# Substitutions in a minibinder against an Acidobacteriota glyoxalase

Target, glyoxalase from an Acidobacteriota bacterium: MANFVAHFAIHVDDVDRAQRFHKQAFGWRFEPWGPPGFFRVFTGDDEVGVTEGALHQREDVHDPPLRGYRCSISVASITETKEAITASGGVVSGPVFELPGVGKILNFEDPEGNVVAAVEYEPHLPMAAKT

Starting minibinder, 77 residues: DDDDDDEEEEEALEAFAKILFKQAKKYFKSEDLKNMTEEEFLKKFRSQIKKFKEAGNSFYDIAFMIQSLLTPKYFSF

Computed backbone of the complex, before any changes:
Amino acid sequence: MANFVAHFAIHVDDVDRAQRFHKQAFGWRFEPWGPPGFFRVFTGDDEVGVTEGALHQREDVHDPPLRGYRCSISVASITETKEAITASGGVVSGPVFELPGVGKILNFEDPEGNVVAAVEYEPHLPMAAKT
Amino acid sequence: DDDDDDEEEEEALEAFAKILFKQAKKYFKSEDLKNMTEEEFLKKFRSQIKKFKEAGNSFYDIAFMIQSLLTPKYFSF
Repeated sequence: MANFVAHFAIHVDDVDRAQRFHKQAFGWRFEPWGPPGFFRVFTGDDEVGVTEGALHQREDVHDPPLRGYRCSISVASITETKEAITASGGVVSGPVFELPGVGKILNFEDPEGNVVAAVEYEPHLPMAAKT
Repeated sequence: DDDDDDEEEEEALEAFAKILFKQAKKYFKSEDLKNMTEEEFLKKFRSQIKKFKEAGNSFYDIAFMIQSLLTPKYFSF
């Protein structure tokens, strides 16, 4: 199975306006999750396998500030993906974060300067990418 | 830019990490998590979060990465 988009985050200037837009345009649902001002996004319906996401206030920590949807890509191997990213002109940025029993995640930039995450799930999990 | 903001953020991350530990044990039931104390988990969590902050990640960036790891959506056949 090819690698796939597992998750995304919508960076917004006005949380209420953005939630209203996505609810009205696409029927998406939002629930508070994690820190204040951070939301879980439900796309599609309960019976369709779909990507879930996040929505939160855009921040100045990125220069330039991130616009659009930032994605996480499910991959079979973080180690092999780091090599592939580097060989393909990307830049792995920062450390690998590991949650024992769940998986590993890292950040990178593609050659266009987009900030993206790659996530390796434990093989038994249904969201794990397969060879 | 102020030390008070950093201290409040660290307290919020600590509270989040405790909730995360309970959720991770509930959903994933792995041998690694079964054998890990909350103190051991928090120590690893703090260490990794510190490295991510030094790499330029905000609290929301970290929450996004954790939510990506915890996305429990399953596909049915």

The binder's third helix lay across target strands bearing H7, F38, R70 and I105. Its first two helices and their connecting loop covered the largely hydrophobic target segment P95–V102. All structures and changes in binding described here were computed, not measured.

Each round modified the reference, meaning the best design so far. Residues belong to the binder unless labelled as the target's.

## Round 1: K51E+S68T

K51, in helix 2, grazed target P95, while S68, in helix 3, touched target H7 and hydrogen-bonded to target S72 and Y121. The K51E+S68T form was predicted to grip the target more tightly and became the reference. T68 kept those bonds and added packing against target S72, I105 and V119. Its extra methyl probably filled spare room, although K51E may have contributed.

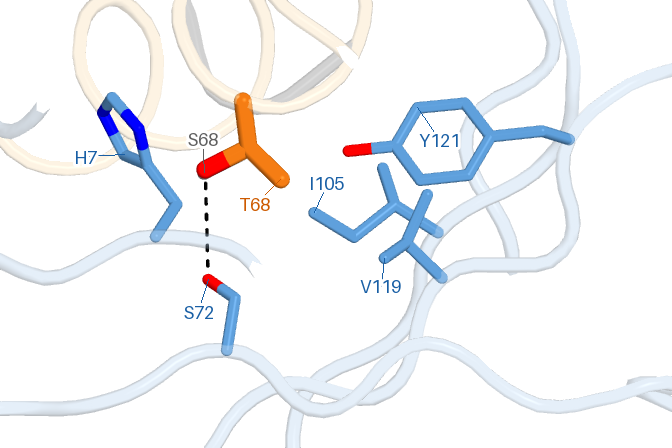
S68T is shown with the old side chain gray, the new one orange, and target H7, S72, I105, V119 and Y121 blue. Only one of the repeated predictions is pictured each time, with dashes for its possible hydrogen bonds; the discussion ignores those that don't recur across predictions.

## Round 2: L33I+F41M+Y60R

Loop residue L33 touched target P100 and G101, F41 in helix 2 met target L99, and Y60 in helix 3 lay against target P35, F38 and H56. Judged against the reference, the variant's predicted hold was looser. R60 formed a salt bridge with target E59 but left target P35, I33 lost target G101, and M41 had no stable partner. The charge pair apparently could not repay the lost packing.

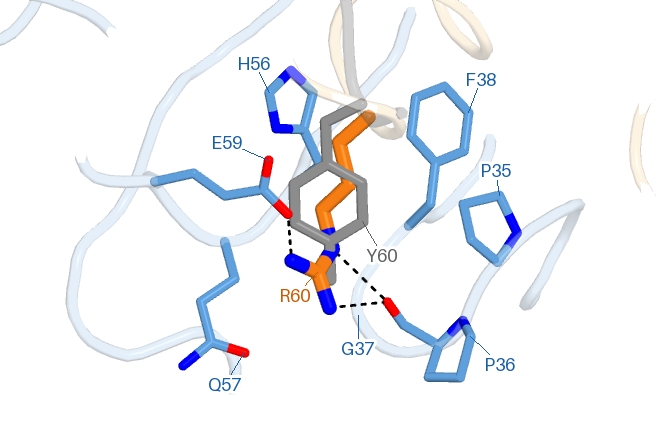
Y60R is shown with target P35, F38, H56 and E59.

## Round 3: Q48D+T71M

Q48, in helix 2, hydrogen-bonded to the backbone of target E98, while T71, ending helix 3, skimmed target H7, E52 and Y121. The variant performed worse than the reference in prediction. M71 reached target Y121, L125 and M127, but D48 lost the backbone bond and K44 lost its salt bridge to target E98. A short acid probably suited this acidic neighbour poorly.

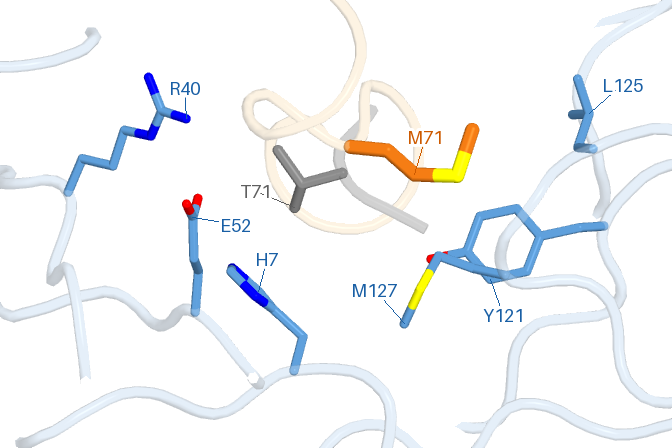
T71M is shown with target Y121, L125 and M127.

## Round 4: S30K+F64L+K73F

Loop residues S30 and K73 touched target G101 and V50, respectively, and F64 in helix 3 contacted target H7, F8, A9, F38 and R70. This form was predicted to grip about as tightly as the reference and was not kept. K30 paired with target E122, F73 moved to target V102 and L125, and L64 lost target H7 and F8. Gains and losses may have cancelled.

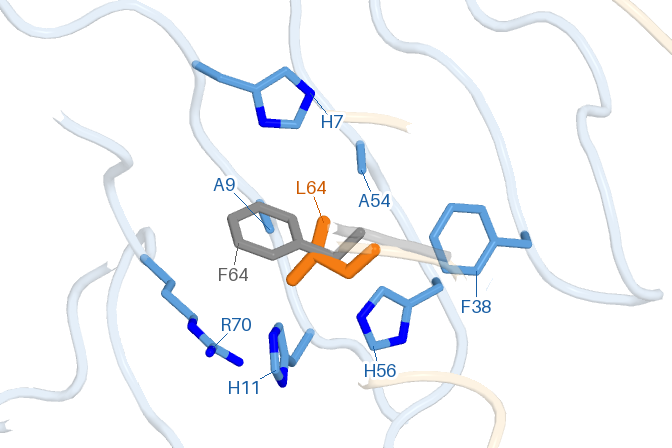
F64L is shown with target H7, A9, F38 and R70.

## Round 5: A63R+F75Y

A63, in helix 3, sat against target P35 and F38, whereas F75 in the C-terminal tail lacked a consistent partner. The variant's modelled hold was far looser than the reference's. R63 kept the same neighbours and Y75 reached target M127, but L20 and I49 lost target L99 and F97, respectively. A long, charged side chain may have crowded the nonpolar space around position 63.

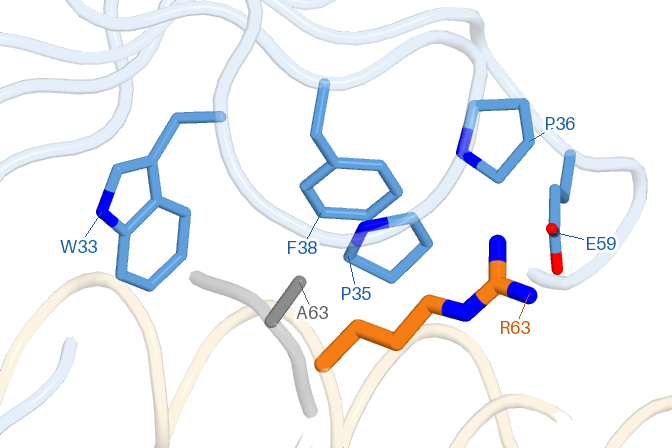
A63R is shown with target W33, P35 and F38.

## Round 6: Q48E+F64L

Q48 lay along target F97 and E98, and F64 reached from target H7 to target R70. The variant was computed to perform far worse than the reference. As in round 3, the backbone bond and K44 salt bridge to target E98 disappeared. Since F64L had been tolerated in round 4, the likelier cause was E48, which cannot donate a hydrogen bond as glutamine does and could repel target E98.

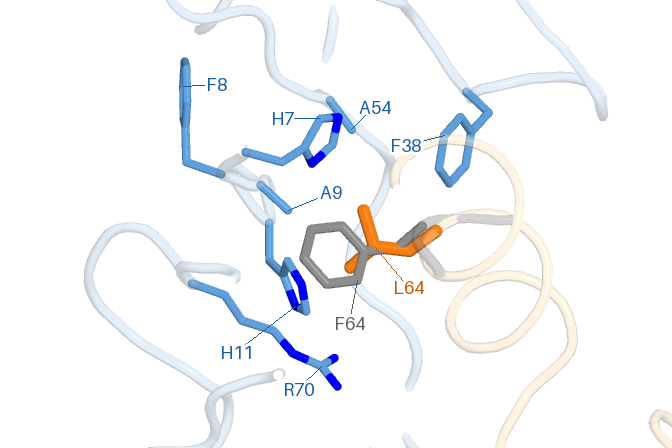
F64L is shown with target H7, F8, A9, F38 and R70.

## Round 7: Q67M+T71N

Q67, in helix 3, hydrogen-bonded to target H7 and touched target W33, R40 and A54, while T71 made only glancing contacts. The Q67M+T71N form was expected to grip about as tightly, leaving the reference unchanged. M67 exchanged target H7 for target F38, and N71 met target H7 and M127. New packing may have offset the missing bond.

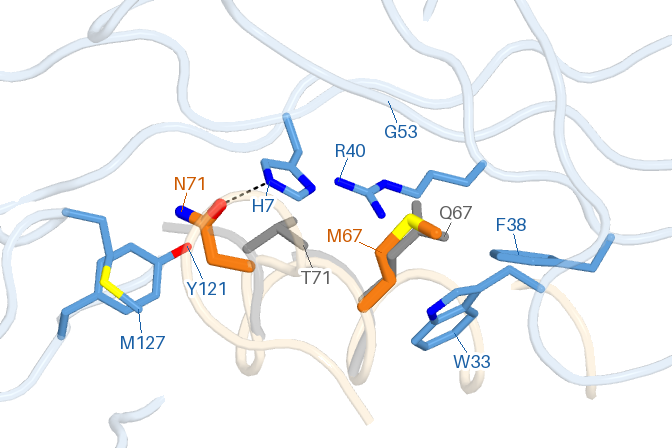
Q67M+T71N is shown with target H7, W33, F38 and M127.

## Round 8: D32K+A63V+F64L+Y74R

Loop residue D32 had no regular partner, A63 and F64 shared target F38, and Y74 in the tail brushed target M127. Judged against the reference, the predicted hold was firmer, and all four substitutions were carried forward. K32 formed salt bridges with target E98 and E122, as did R74 with target D46 and E52. V63 added target W33, while L64 again shed contacts. Complementary charges and modest extra bulk at position 63 plausibly helped, but no substitution was isolated.

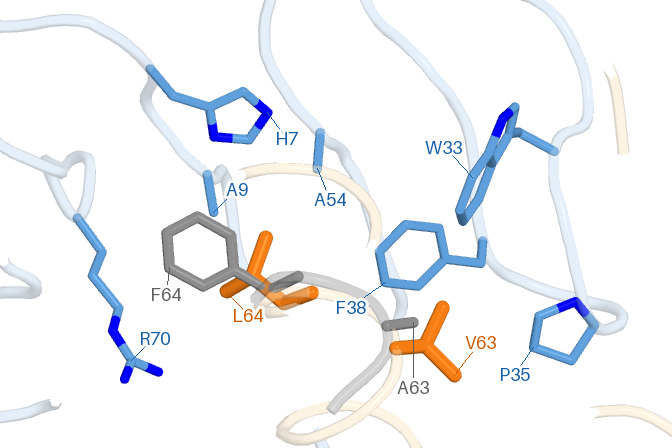
A63V+F64L is shown with target A9, W33, P35, F38 and R70.

## Round 9: S30L+F59D

S30 lightly touched target G101, and F59, early in helix 3, rested on target P35. This form was predicted to grip far less tightly. L30 engaged target G101, V102 and H124, but K32 lost its bridge to target E98. D59 left the proline and lay near target E59, so lost packing and charge repulsion may both have mattered.

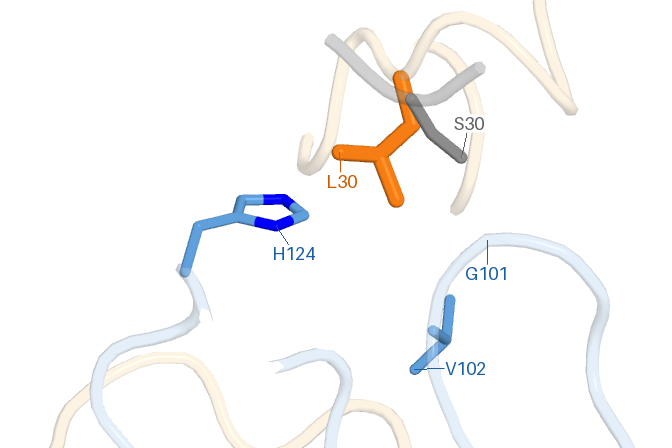
S30L is shown with target G101, V102 and H124, the old binder overlaid on the new pose.

## Round 10: F41Q+V63I

F41 contacted target P100, while V63 fitted against target W33, P35 and F38. The variant's computed hold was far looser than the reference's. Q41 made no lasting contact, I63 kept the same partners, and the binder shifted on the target. Either losing a hydrophobic ring or overfilling position 63 could have been responsible.

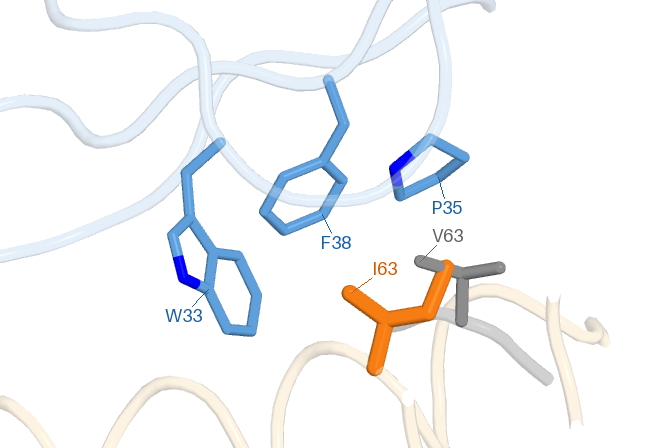
V63I is shown with target W33, P35 and F38.

## Round 11: L33I+F52M+L69F+F77Y

L33 touched target P100 and G101, and F52 in helix 2 covered target P95–F97. L69 in helix 3 nestled among target F97, L99 and G103–I105, and terminal F77 met target W33 and G34. The variant performed worse than the reference in prediction. F69 added target V102 and V119, but I33 loosened, M52 lost target V96 and Y77 disengaged. These scattered losses may have outweighed any gain.

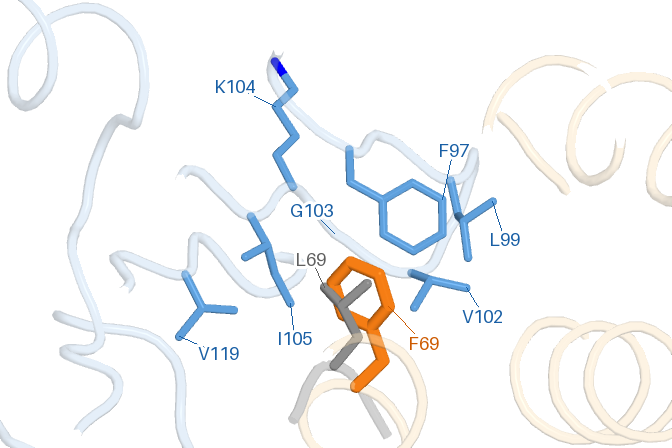
L69F is shown with target F97, L99, V102, I105 and V119.

## Round 12: D61G+L69V+F75W

D61, in helix 3, paired with target R70, L69 lay against target F97 and I105, and the F75 backbone bonded to target W33 and R40. This form was predicted to grip far less tightly. G61 lost the salt bridge, V69 no longer reached target F97, and W75 traded its bonds for contact with target M127. Each loss could have contributed, and glycine may also have destabilized the helix.

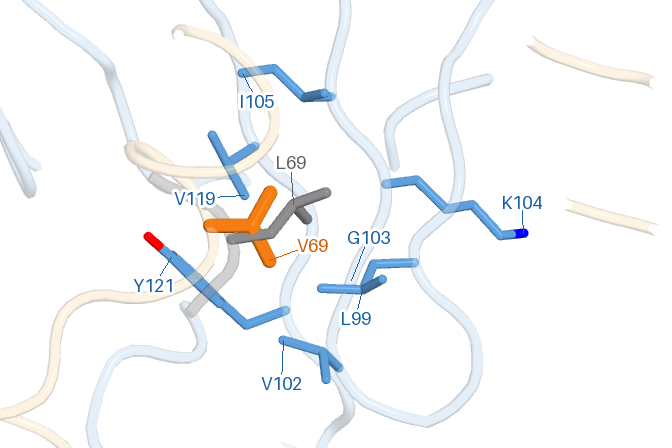
L69V is shown with target L99, V102 and I105.

## Round 13: Q23L+F52L+L64E

Q23, in helix 1, had no persistent target contact, F52 covered target P95–F97, and L64 touched target A9, F38 and R70. The variant's modelled hold was firmer, and it became the reference. E64 preserved that packing, hydrogen-bonded to target H11 and H56, and replaced D61 as the salt-bridge partner of target R70. With L23 still unengaged and L52 losing target V96, a carboxylate satisfying this polar cluster was the likeliest explanation, though it was not tested alone.

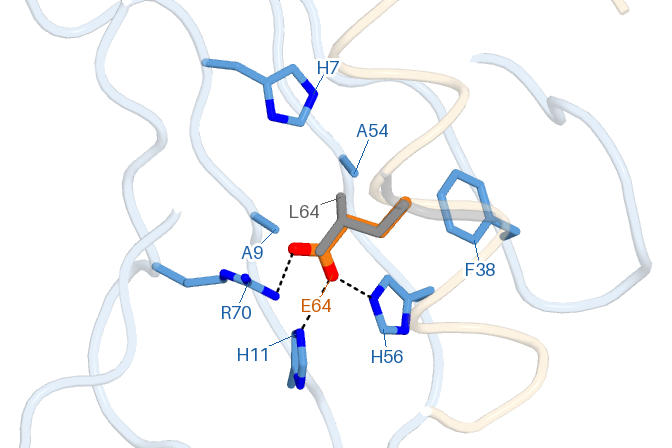
L64E is shown with target A9, H11, F38, H56 and R70.

## Round 14: I19M+S47K+Q67A

I19 in helix 1 and S47 in helix 2 lacked stable target contacts, while Q67 bonded to target H7. The variant was computed to perform worse than the reference. M19 and K47 found no partners, and A67 still touched target W33 and F38 but lost the bond. Unlike methionine in round 7, alanine probably offered too little surface to compensate.

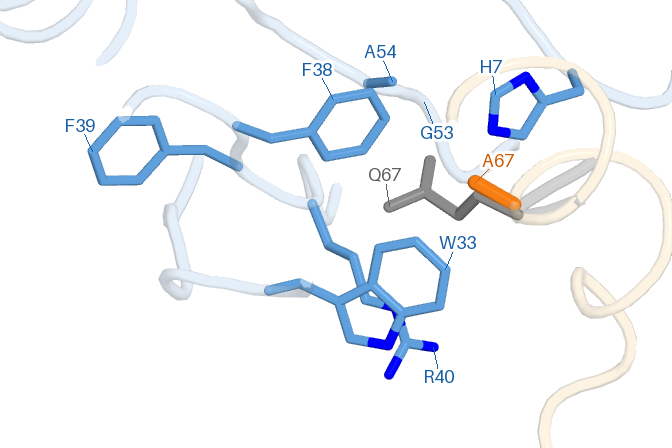
Q67A is shown with target H7, W33 and F38.

## Round 15: S58G+K73M

S58, just before helix 3, bonded to target E59 and touched target V61, while K73 grazed target L125. The S58G+K73M form was predicted to grip about as tightly and was not retained. Both new residues made only faint contacts, suggesting that the serine's hydrogen bond was dispensable.

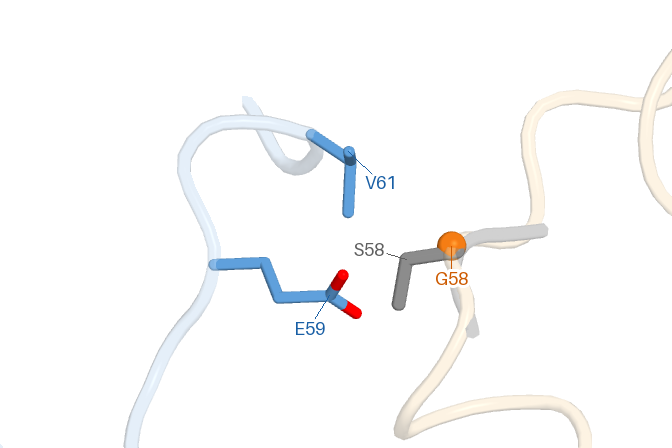
S58G is shown with target E59 and V61.

## Round 16: L52A+S58H

L52 rested on target P95 and F97, and S58 engaged target E59 and V61. Judged against the reference, the predicted hold was far looser. A52 scarcely reached target F97, and H58 kept only target V61. Because removing the serine had been tolerated, lost hydrophobic packing at position 52 seemed the likelier cause, although histidine's bulk could not be excluded.

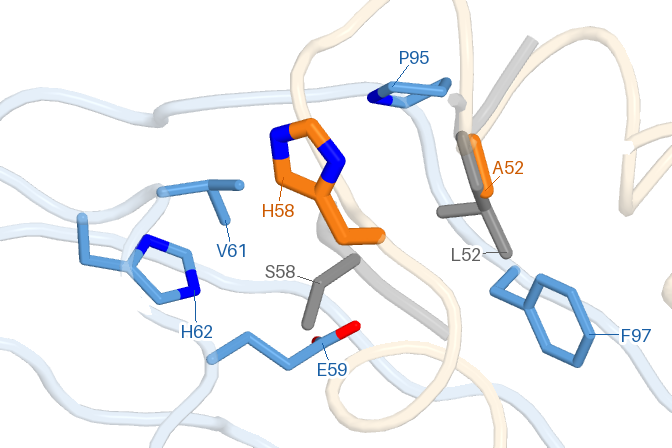
L52A+S58H is shown with target E59, V61, P95 and F97.

## Round 17: L33F+R74L+S76K

L33 contacted target P100 and G101. In the tail, R74 paired with target E52 and bonded through its backbone to target R40, while S76 skimmed target W33 and R40. The variant performed far worse than the reference in prediction. L74 lost both interactions, F33 lost target G101, and K76 only brushed target D46. Removing the arginine may have unmoored the tail.

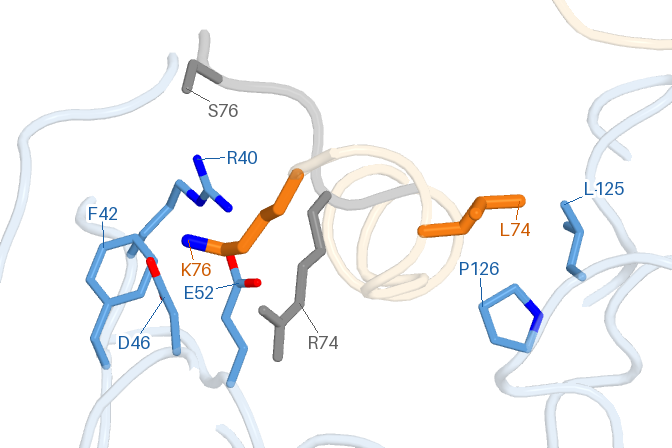
R74L+S76K is shown with target R40, D46 and E52, the old binder overlaid on the new pose.

## Round 18: M36Q+F59W+P72R

Loop residue M36 touched target P100, F59 met target P35, and P72, just beyond helix 3, lay against target Y121, P126 and M127. This form was predicted to grip less tightly. W59 kept its partner, but Q36 and R72 retained only marginal contacts, suggesting that polar side chains suited these nonpolar patches poorly.

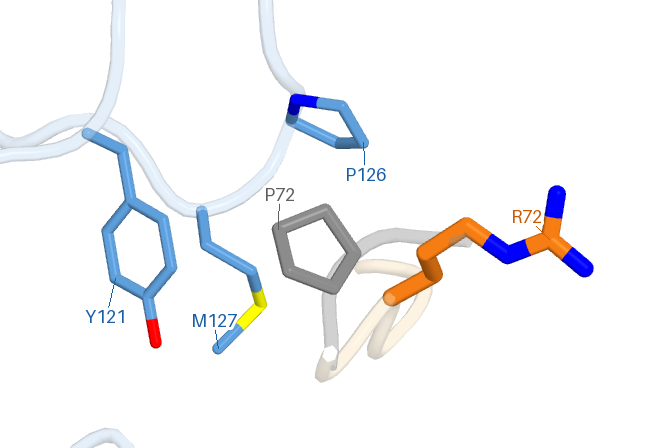
P72R is shown with target Y121, P126 and M127.

## The best design and the target's preferences

The best design came from round 13: DDDDDDEEEEEALEAFAKILFKLAKKYFKSEKLKNMTEEEFLKKFRSQIKELKEAGNSFYDIVEMIQTLLTPKRFSF

It carried Q23L+D32K+K51E+F52L+A63V+F64E+S68T+Y74R and was predicted to bind far better than the starting design, with a confidently modelled interface.

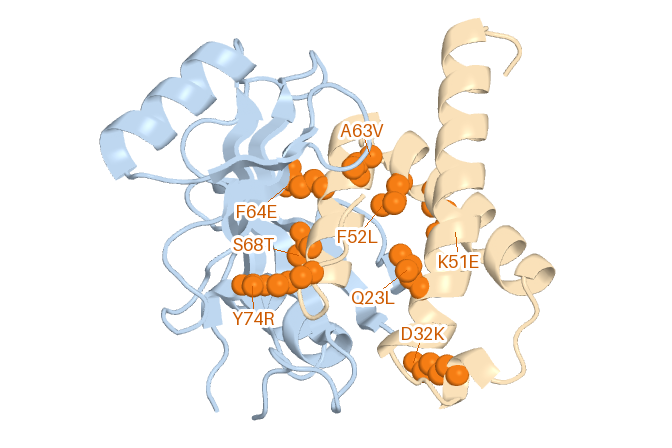
The final complex is shown with the target pale blue, the binder pale orange and side chains differing from the start as orange spheres.

Substitutions were always combined, so preferences at single positions remain inferences. Along helix 3, the predictions favored glutamate at 64 facing target H11, H56 and R70, threonine at 68 beside target I105 and V119, and compact valine at 63. They also favored retaining aromatic F59 and Y60, glutamine or methionine at 67, and L69 against target F97 and L99.

Around that helix, the predictions favored hydrophobic L33, M36, F41 and L52 over target P95–G101, the Q48 amide at the backbone of target E98, and P72 beside target P126. Positive K32 and R74 complemented target E98, E122 and E52. The predictions disfavored variants with acids at 48 or 59, side chains larger than valine at 63, alanine at 52 or 67, valine at 69, leucine at 74, or polar replacements at 36, 41 and 72.